Mutating an antibody Fv against a SnoaL-like domain-containing protein

The surface that the antibody covered on its target, a SnoaL-like domain-containing protein, consisted mainly of two helical stretches and the loops beside them. It was rich in glutamate, interspersed with arginine, histidine and small nonpolar residues.

Target sequence: MTAGAGDAAPATGPGGAQAVDKALRARSAREVFDDHLRLAAEHRFAEDLSRNVSPSCVVLERRGVFRGHAGVGELARLLEEELPGARYAYTNRLVEGRVAFLEWTAQVEGVRVRDGADSFLIEQGWIVAQTIHYTLERVDGGADRPAGP

Starting Fv sequences: VH: DVQLQESGPSLVKPSQTLSLTCSVTGDSFLAYRWSWIRKFPGNRLEYMGYVKYDGKTYYNPSLKSRISITRDTSKNQYYLDLNSVTTEDTATYYCANDFGDYWGQGTLVTVSA VL: DIVLTQSPATLSVTPGNSVSLSCRASQSIRRRLHWYQQKSHESPRLLIKYAWRRMSGIPSRFRGRGRGTRFRLSINSVETEDFGMYFCQQRKSKNITFGGGTKLEIK

Predicted complex (target, then binder):
Amino acid sequence: MTAGAGDAAPATGPGGAQAVDKALRARSAREVFDDHLRLAAEHRFAEDLSRNVSPSCVVLERRGVFRGHAGVGELARLLEEELPGARYAYTNRLVEGRVAFLEWTAQVEGVRVRDGADSFLIEQGWIVAQTIHYTLERVDGGADRPAGP
Amino acid sequence: DVQLQESGPSLVKPSQTLSLTCSVTGDSFLAYRWSWIRKFPGNRLEYMGYVKYDGKTYYNPSLKSRISITRDTSKNQYYLDLNSVTTEDTATYYCANDFGDYWGQGTLVTVSA
Amino acid sequence: DIVLTQSPATLSVTPGNSVSLSCRASQSIRRRLHWYQQKSHESPRLLIKYAWRRMSGIPSRFRGRGRGTRFRLSINSVETEDFGMYFCQQRKSKNITFGGGTKLEIK
Repeated sequence: MTAGAGDAAPATGPGGAQAVDKALRARSAREVFDDHLRLAAEHRFAEDLSRNVSPSCVVLERRGVFRGHAGVGELARLLEEELPGARYAYTNRLVEGRVAFLEWTAQVEGVRVRDGADSFLIEQGWIVAQTIHYTLERVDGGADRPAGP
Repeated sequence: DVQLQESGPSLVKPSQTLSLTCSVTGDSFLAYRWSWIRKFPGNRLEYMGYVKYDGKTYYNPSLKSRISITRDTSKNQYYLDLNSVTTEDTATYYCANDFGDYWGQGTLVTVSA
Repeated sequence: DIVLTQSPATLSVTPGNSVSLSCRASQSIRRRLHWYQQKSHESPRLLIKYAWRRMSGIPSRFRGRGRGTRFRLSINSVETEDFGMYFCQQRKSKNITFGGGTKLEIK
């Protein structure tokens, strides 16, 4: 099974899609987690869902439980509402067995997150569960000016 | 990756229903809301509405009495029906996801006797 | 409805020069303002989300700024491939609206 399936353009001919899927399901938790983080950082949401997120995935966070790709899509909209156009940074990444852990920060005009933390359960080449924790903080003086790069 | 393609008639008579199909490729169909946008002669864009994975919709109030957007999740397709068209409905019709980063190529629909 | 007014309607520029396009909202939309480019015979292309965030693959000569009711799209050192229509869009309300557009054309 080729580990490069996540980085190479997938085959588009007959049979090539099935071979790519089989390779994706054979990946280690570390391979899935790293691919997920890369695609998330590149804003490639549709590809991340297809490659990494189980159709039966559950995500738990302060508002409740989000199920499947439809639930993940709705959660993505809620996060965009809270952090519209935010710049994200991944500050710690750990993988042990089937479990991955991520710490992150985010900033957008007037709002930041300094304590972002996610846990992932990864099985058979899929993210099957995720928890997300973060606190929204208003930046001093409100939303005065956007932080530039 | 996601690709969208509009299909349907290019000519519709006044008082008829304009019906279009958008075909979507990829595994992300359930995760997005699927929109219709039209561009009139003279380059004015109008957002028409969207449909969610569960069939719930939002419609532009200016079209609410005439528009229906539906979907078939087994075919990765969603549809526009616009009733009782007039020549003022002549436009290029686009399908797009709700974030606006994937668009179809557009299809010109002319409403003419 | 939230009305977006774009100005100027047409902007003529010599390649290599810089331009700034304006979009004004009838009420505060915070930073929920997006910019699209549409060249002849093409679909709209999303350039900038949330007033400032460039989409992947968009050249750095495109920069957005603004919040509240006043927004600008700057293009530094305009290239020939940049000519076409530019639209702003607000997504503050469910009744999404577009500006009337600015045509960027060669001088």

None of these antibodies was made or assayed, and all structures and binding effects were computed. HC and LC mark the antibody's heavy and light chains, and residues without a chain label belong to the target. Numbering is sequential along each chain and follows no antibody convention. Each candidate was built on, and compared with, the parent sequence, meaning the best design up to that point.

1. The first candidate carried HC Leu30Asn + HC Phe99Leu. The leucine, in CDR-H1, had rested against Ala70, and the phenylalanine, in CDR-H3, against Arg77. Engagement with the target was predicted to fade, and the parent sequence was retained. HC Asn30 still met Ala70, but HC Leu99 only grazed Arg77, and the backbone of HC Ala31 lost its hydrogen bond to that arginine. A looser hold on Arg77 may have been responsible, although the two mutations were not separated.

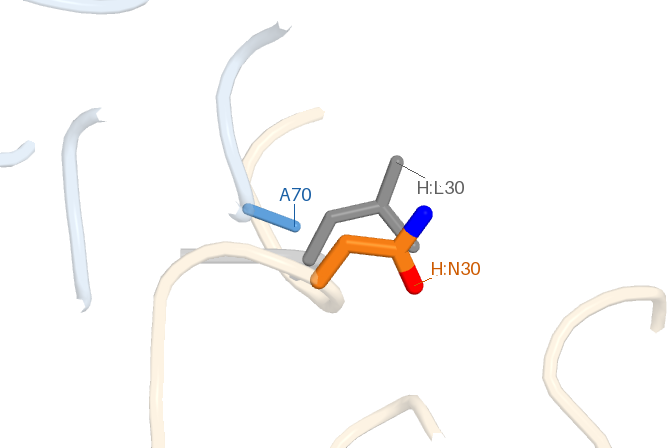
HC Leu30Asn beside Ala70, with the old side chain in gray, the new one in orange and the target in blue. These views use one predicted model apiece and draw its polar contacts as dashes; the text goes by what most predictions agree on, which may be fewer bonds.

2. Next came HC Leu30Ala + LC Tyr50Phe. The leucine had contacted Ala70, while the tyrosine, in CDR-L2, had lain across Glu80, Pro84 and Gly85 and hydrogen-bonded to Glu80. The predicted change in binding was an increase, and both mutations entered the parent sequence. Both new side chains kept their neighbors, though the hydrogen bond was gone. The pose shifted: HC Asp27 left Ser50, HC Lys52 reached Glu74, and LC Lys49 formed a salt bridge with Glu80. Removing the hydroxyl may have freed Glu80 for a charged partner, and the smaller alanine may also have helped.

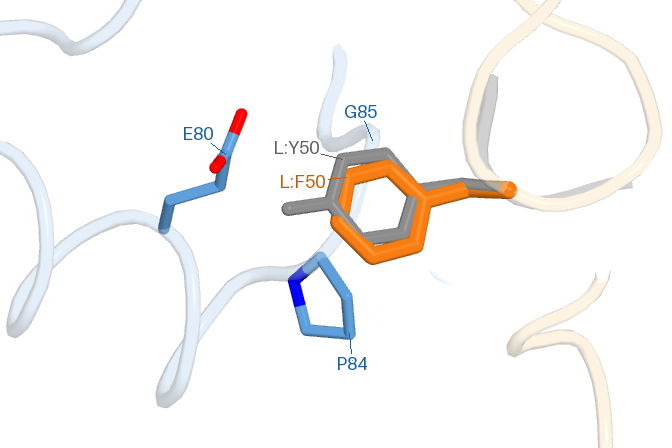
LC Tyr50Phe with target Glu80, Pro84 and Gly85.

3. HC Ala30Thr altered only the residue facing Ala70. Predicted binding was severely impaired, and the mutation was discarded. Threonine still contacted Ala70, but the antibody moved, and HC Tyr32 lost both its packing against Ala46 and its hydrogen bond to that residue's backbone. Since the larger leucine had been accommodated earlier, the likely difficulty was threonine's branching close to the backbone.

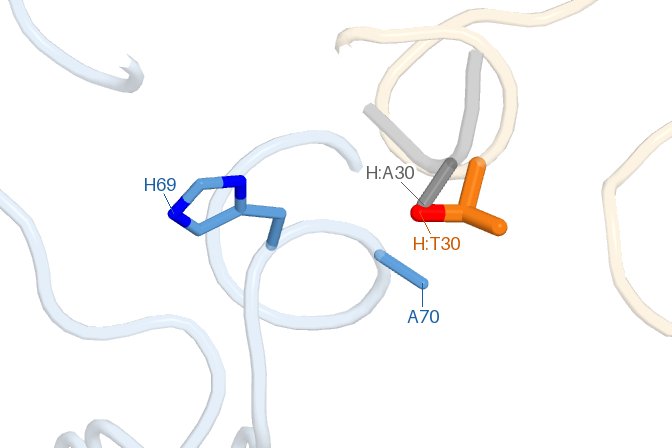
HC Ala30Thr with target His69 and Ala70.

4. HC Ser28Asn + HC Phe99Met replaced residues that, in the parent sequence, only brushed Ala46 and Glu80, respectively. The modelled antibody held the target about as firmly as before, and neither mutation was kept. HC Asn28, in CDR-H1, settled against Ala46 and hydrogen-bonded to its backbone and to Ser50, while the methionine remained marginal. The pose also shifted and broke a salt bridge between HC Lys52 and Glu74, so gains and losses may have cancelled.

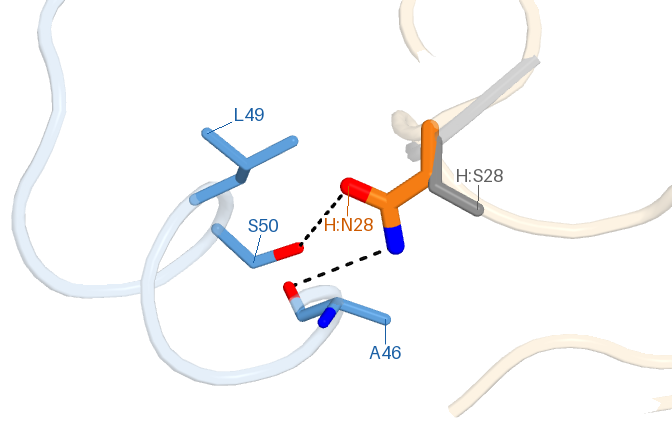
HC Ser28Asn with target Ala46, Leu49 and Ser50.

5. HC Ala30Thr + HC Phe99Tyr changed the alanine against Ala70 and the phenylalanine at the edge of Glu80. Computed engagement fell sharply, and the parent sequence stood. In a displaced pose, the threonine scarcely reached His69 and Ala70, and the tyrosine only skimmed Glu80 and Glu81. LC Arg32 gained packing against Glu81, but HC Tyr32 parted from Ala46 and HC Lys52 lost its salt bridge. The resemblance to candidate 3 suggested that threonine was the main cause.

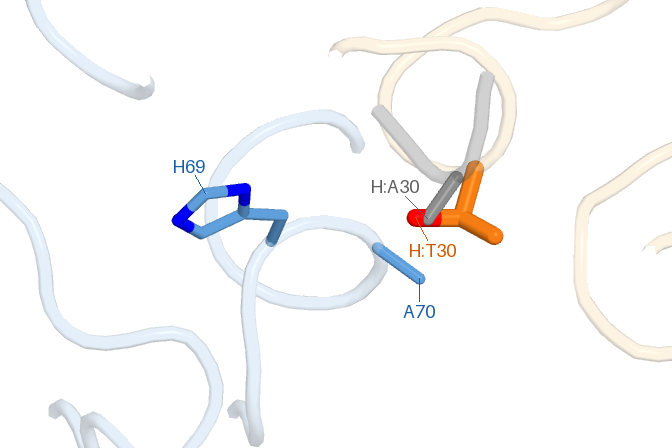
HC Ala30Thr in candidate 5, with target His69 and Ala70.

6. HC Phe99Ile + HC Tyr102Asn exchanged two CDR-H3 aromatic residues that had made glancing contact with Glu80 and Ala46, respectively. The predicted change in binding was a large decrease, and both mutations were dropped. The antibody could not be placed reliably on the target. Such slight original contacts did not explain the result, though one or both rings may have supported the shape of the loop.

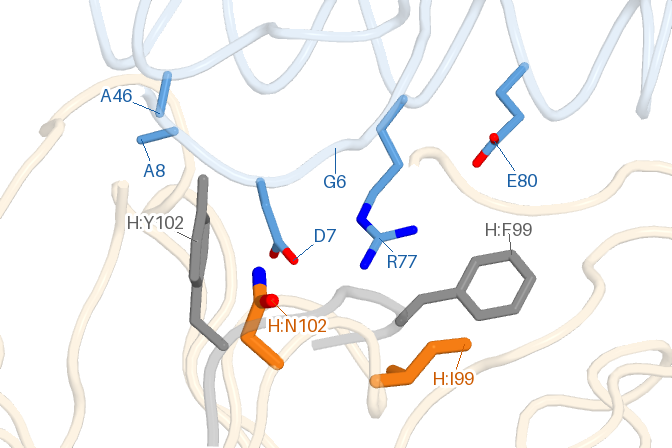
HC Phe99Ile + HC Tyr102Asn laid onto the parent sequence's pose, with target residues including Ala46, Arg77 and Glu80.

7. HC Arg33Tyr replaced a CDR-H1 arginine that had formed a salt bridge with Glu74 while lying against the similarly charged Arg77. Binding was predicted to improve, and the mutation joined the parent sequence. Tyrosine hydrogen-bonded to Glu74 and rested against both Glu74 and Arg77. Elsewhere, HC Asp27 and HC Ser28 gained contacts with Ser50 and Ala46, while HC Tyr32 lost its hydrogen bond and HC Lys52 its packing. The neutral ring probably relieved repulsion from Arg77 while still offering Glu74 a partner.

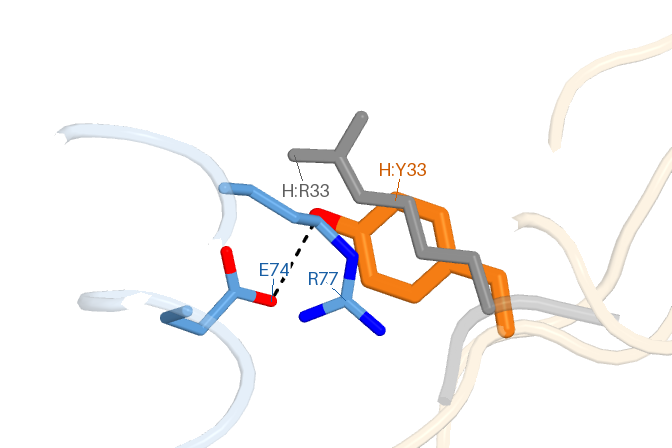
HC Arg33Tyr with target Glu74 and Arg77.

8. LC Phe50Tyr restored the hydroxyl to the ring covering Glu80, Pro84 and Gly85. The antibody was predicted to hold the target far less firmly, so phenylalanine stayed. No dependable binding geometry emerged. Tyrosine had fitted in the starting design, which suggested that its hydroxyl suited the rearranged interface poorly, perhaps by competing for space around Glu80.

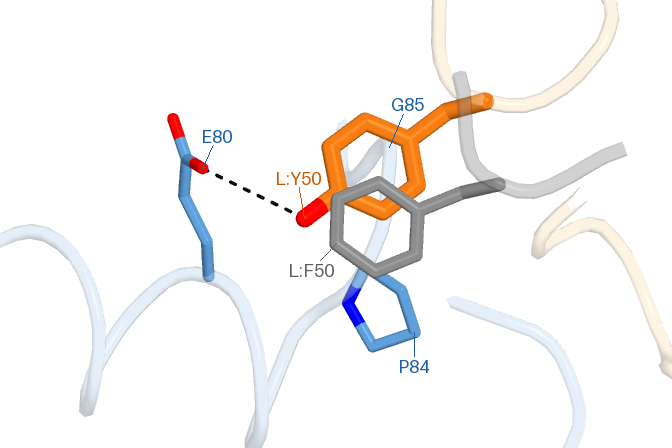
LC Phe50Tyr with target Glu80, Pro84 and Gly85.

9. LC Lys49Arg + LC Ser56Phe changed a framework residue and a CDR-L2 residue, neither of which had a persistent target contact at this stage. Engagement was predicted to intensify, and both mutations were carried forward. The arginine lay against His43, hydrogen-bonded to it and formed a salt bridge with Glu80, which LC Arg53 relinquished. The phenylalanine reached Glu42 and Arg44, and HC Tyr32 regained its hydrogen bond to Ala46. Arginine's broad charged group and the added ring plausibly extended the interface, but their separate contributions were unknown.

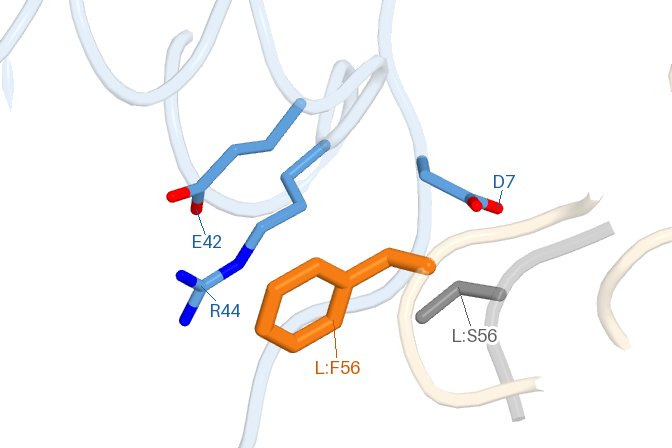
LC Ser56Phe with target Asp7, Glu42 and Arg44.

10. HC Tyr33Trp + LC Phe50Asp replaced the tyrosine at Glu74 and Arg77 and the ring over Glu80, Pro84 and Gly85. The computed change in binding was a decrease, leaving the parent sequence in place. Tryptophan kept only the Arg77 contact, and aspartate, while touching Pro84, brought a negative charge up against Glu80. The pose shifted, and LC Arg32 lost its salt bridge and hydrogen bond to Glu81. Charge repulsion and the loss of the Glu74 bond were both plausible causes.

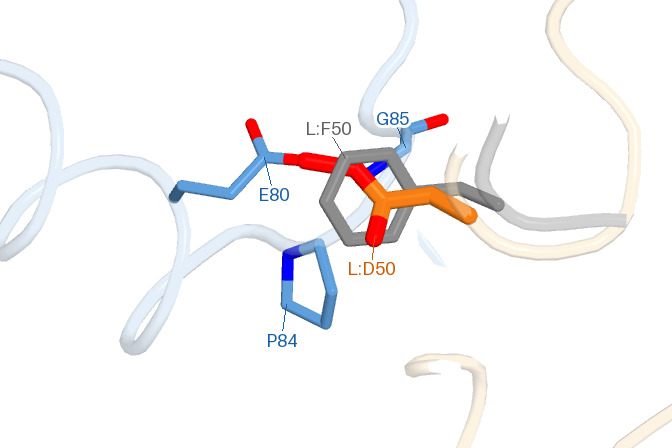
LC Phe50Asp with target Glu80, Pro84 and Gly85.

11. LC Phe50Leu + LC Phe56Tyr altered the ring over Glu80, Pro84 and Gly85 and the ring against Glu42 and Arg44. Predicted binding was essentially preserved, and the parent sequence was unchanged. Both replacements kept those contacts, while LC Arg31 gained a hydrogen bond to the Pro84 backbone and LC Met55 met His43. Nonpolar character apparently mattered more than aromaticity at LC position 50, and LC position 56 seemed to have room for a hydroxyl.

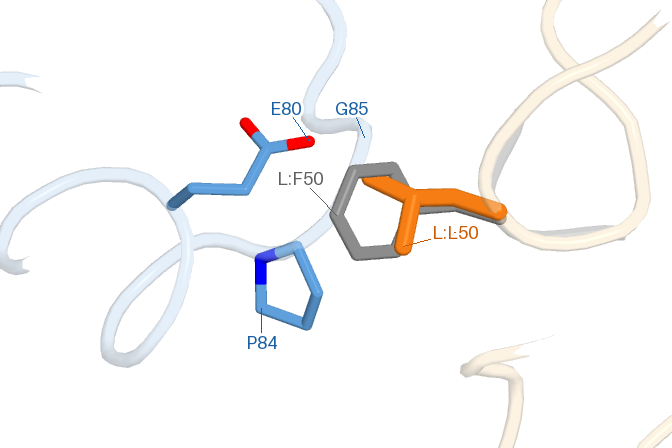
LC Phe50Leu with target Glu80, Pro84 and Gly85.

12. HC Asp98Asn substituted an amide for the CDR-H3 carboxylate that had formed a salt bridge with Arg77. The modelled antibody held the target much less firmly, and the mutation was rejected. Its position on the target became uncertain. Because the two side chains are nearly the same size, the loss of negative charge opposite Arg77 was the likeliest explanation.

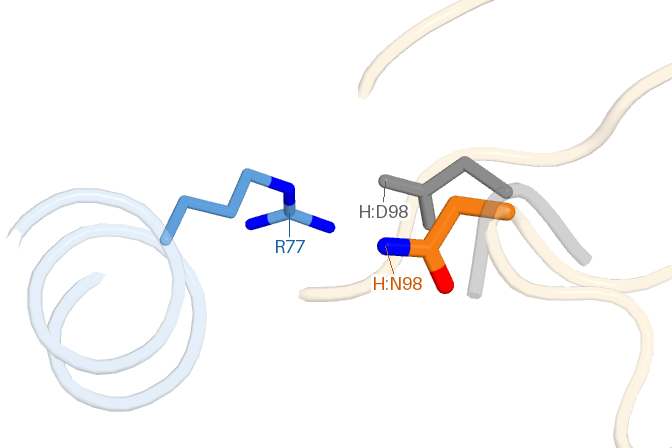
HC Asp98Asn laid onto the parent sequence's pose, with target Arg77.

13. HC Tyr33Phe + LC Arg49Pro changed the tyrosine hydrogen-bonded to Glu74 and the arginine linking His43 and Glu80. Engagement was expected to weaken greatly, and neither mutation was adopted. The complex had no well-defined arrangement. Both mutations removed polar groups used at the interface, and proline may also have distorted the backbone leading into CDR-L2, so neither could be singled out.

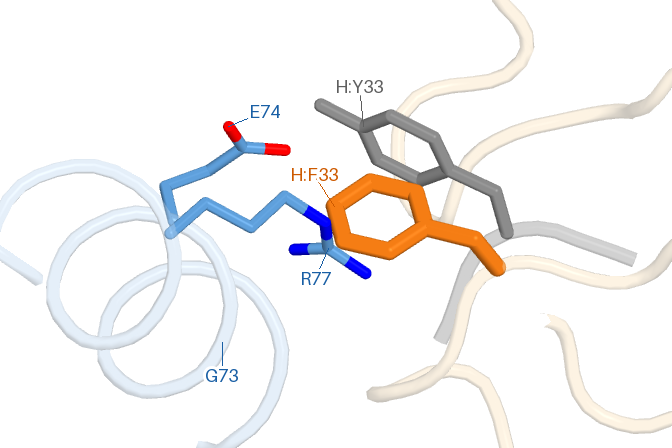
HC Tyr33Phe laid onto the parent sequence's pose, with target Gly73, Glu74 and Arg77.

14. LC Arg53Lys exchanged the CDR-L2 residue resting on Gly85. No appreciable change in binding was predicted, and the parent sequence was retained. Lysine kept the contact and added a hydrogen bond to the Ala86 backbone. Either long, basic side chain apparently served, and as in candidate 4, extra hydrogen bonding did not ensure a gain.

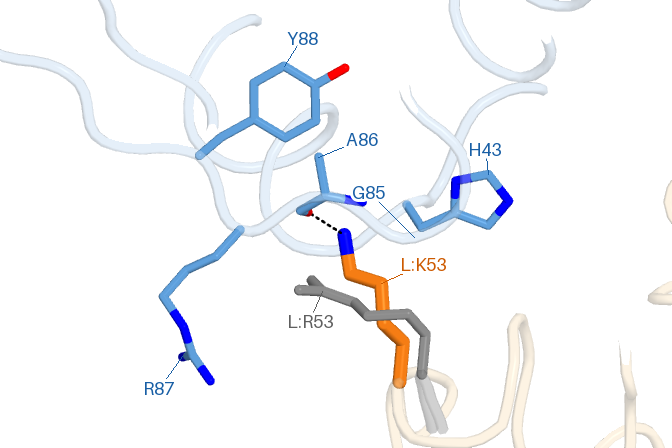
LC Arg53Lys with target residues including Gly85, Ala86 and Arg87.

The best design overall was candidate 9, which carried HC Leu30Ala + HC Arg33Tyr + LC Lys49Arg + LC Tyr50Phe + LC Ser56Phe. It was predicted to bind far better than the starting design, and its interface was modelled with confidence.

Final Fv sequences: VH: DVQLQESGPSLVKPSQTLSLTCSVTGDSFAAYYWSWIRKFPGNRLEYMGYVKYDGKTYYNPSLKSRISITRDTSKNQYYLDLNSVTTEDTATYYCANDFGDYWGQGTLVTVSA VL: DIVLTQSPATLSVTPGNSVSLSCRASQSIRRRLHWYQQKSHESPRLLIRFAWRRMFGIPSRFRGRGRGTRFRLSINSVETEDFGMYFCQQRKSKNITFGGGTKLEIK

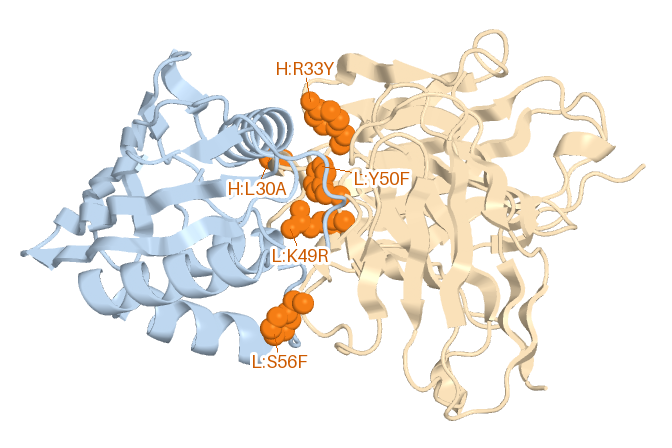
The final complex, with the target in pale blue, the antibody in pale orange and the side chains that differ from the start as orange spheres.

On the heavy chain, the predictions favored a negative charge at HC position 98, opposite Arg77, and a neutral hydrogen-bonding ring at HC position 33, against Glu74 and Arg77. They also favored alanine at HC position 30, with HC Tyr32 seated on Ala46. On the light chain, they favored arginine at LC position 49 for His43 and Glu80, together with an aromatic residue at LC position 56 for Glu42 and Arg44, and nonpolar phenylalanine or leucine at LC position 50. LC Arg31, LC Arg32 and LC Arg67, which were never varied, complemented Glu81 and Glu109. The predictions argued against threonine at HC position 30, neutralizing HC Asp98 and restoring tyrosine at LC position 50. Less certainly, because the mutations came in pairs, they disfavored an acid beside Glu80, proline at LC position 49 and removal of both CDR-H3 rings.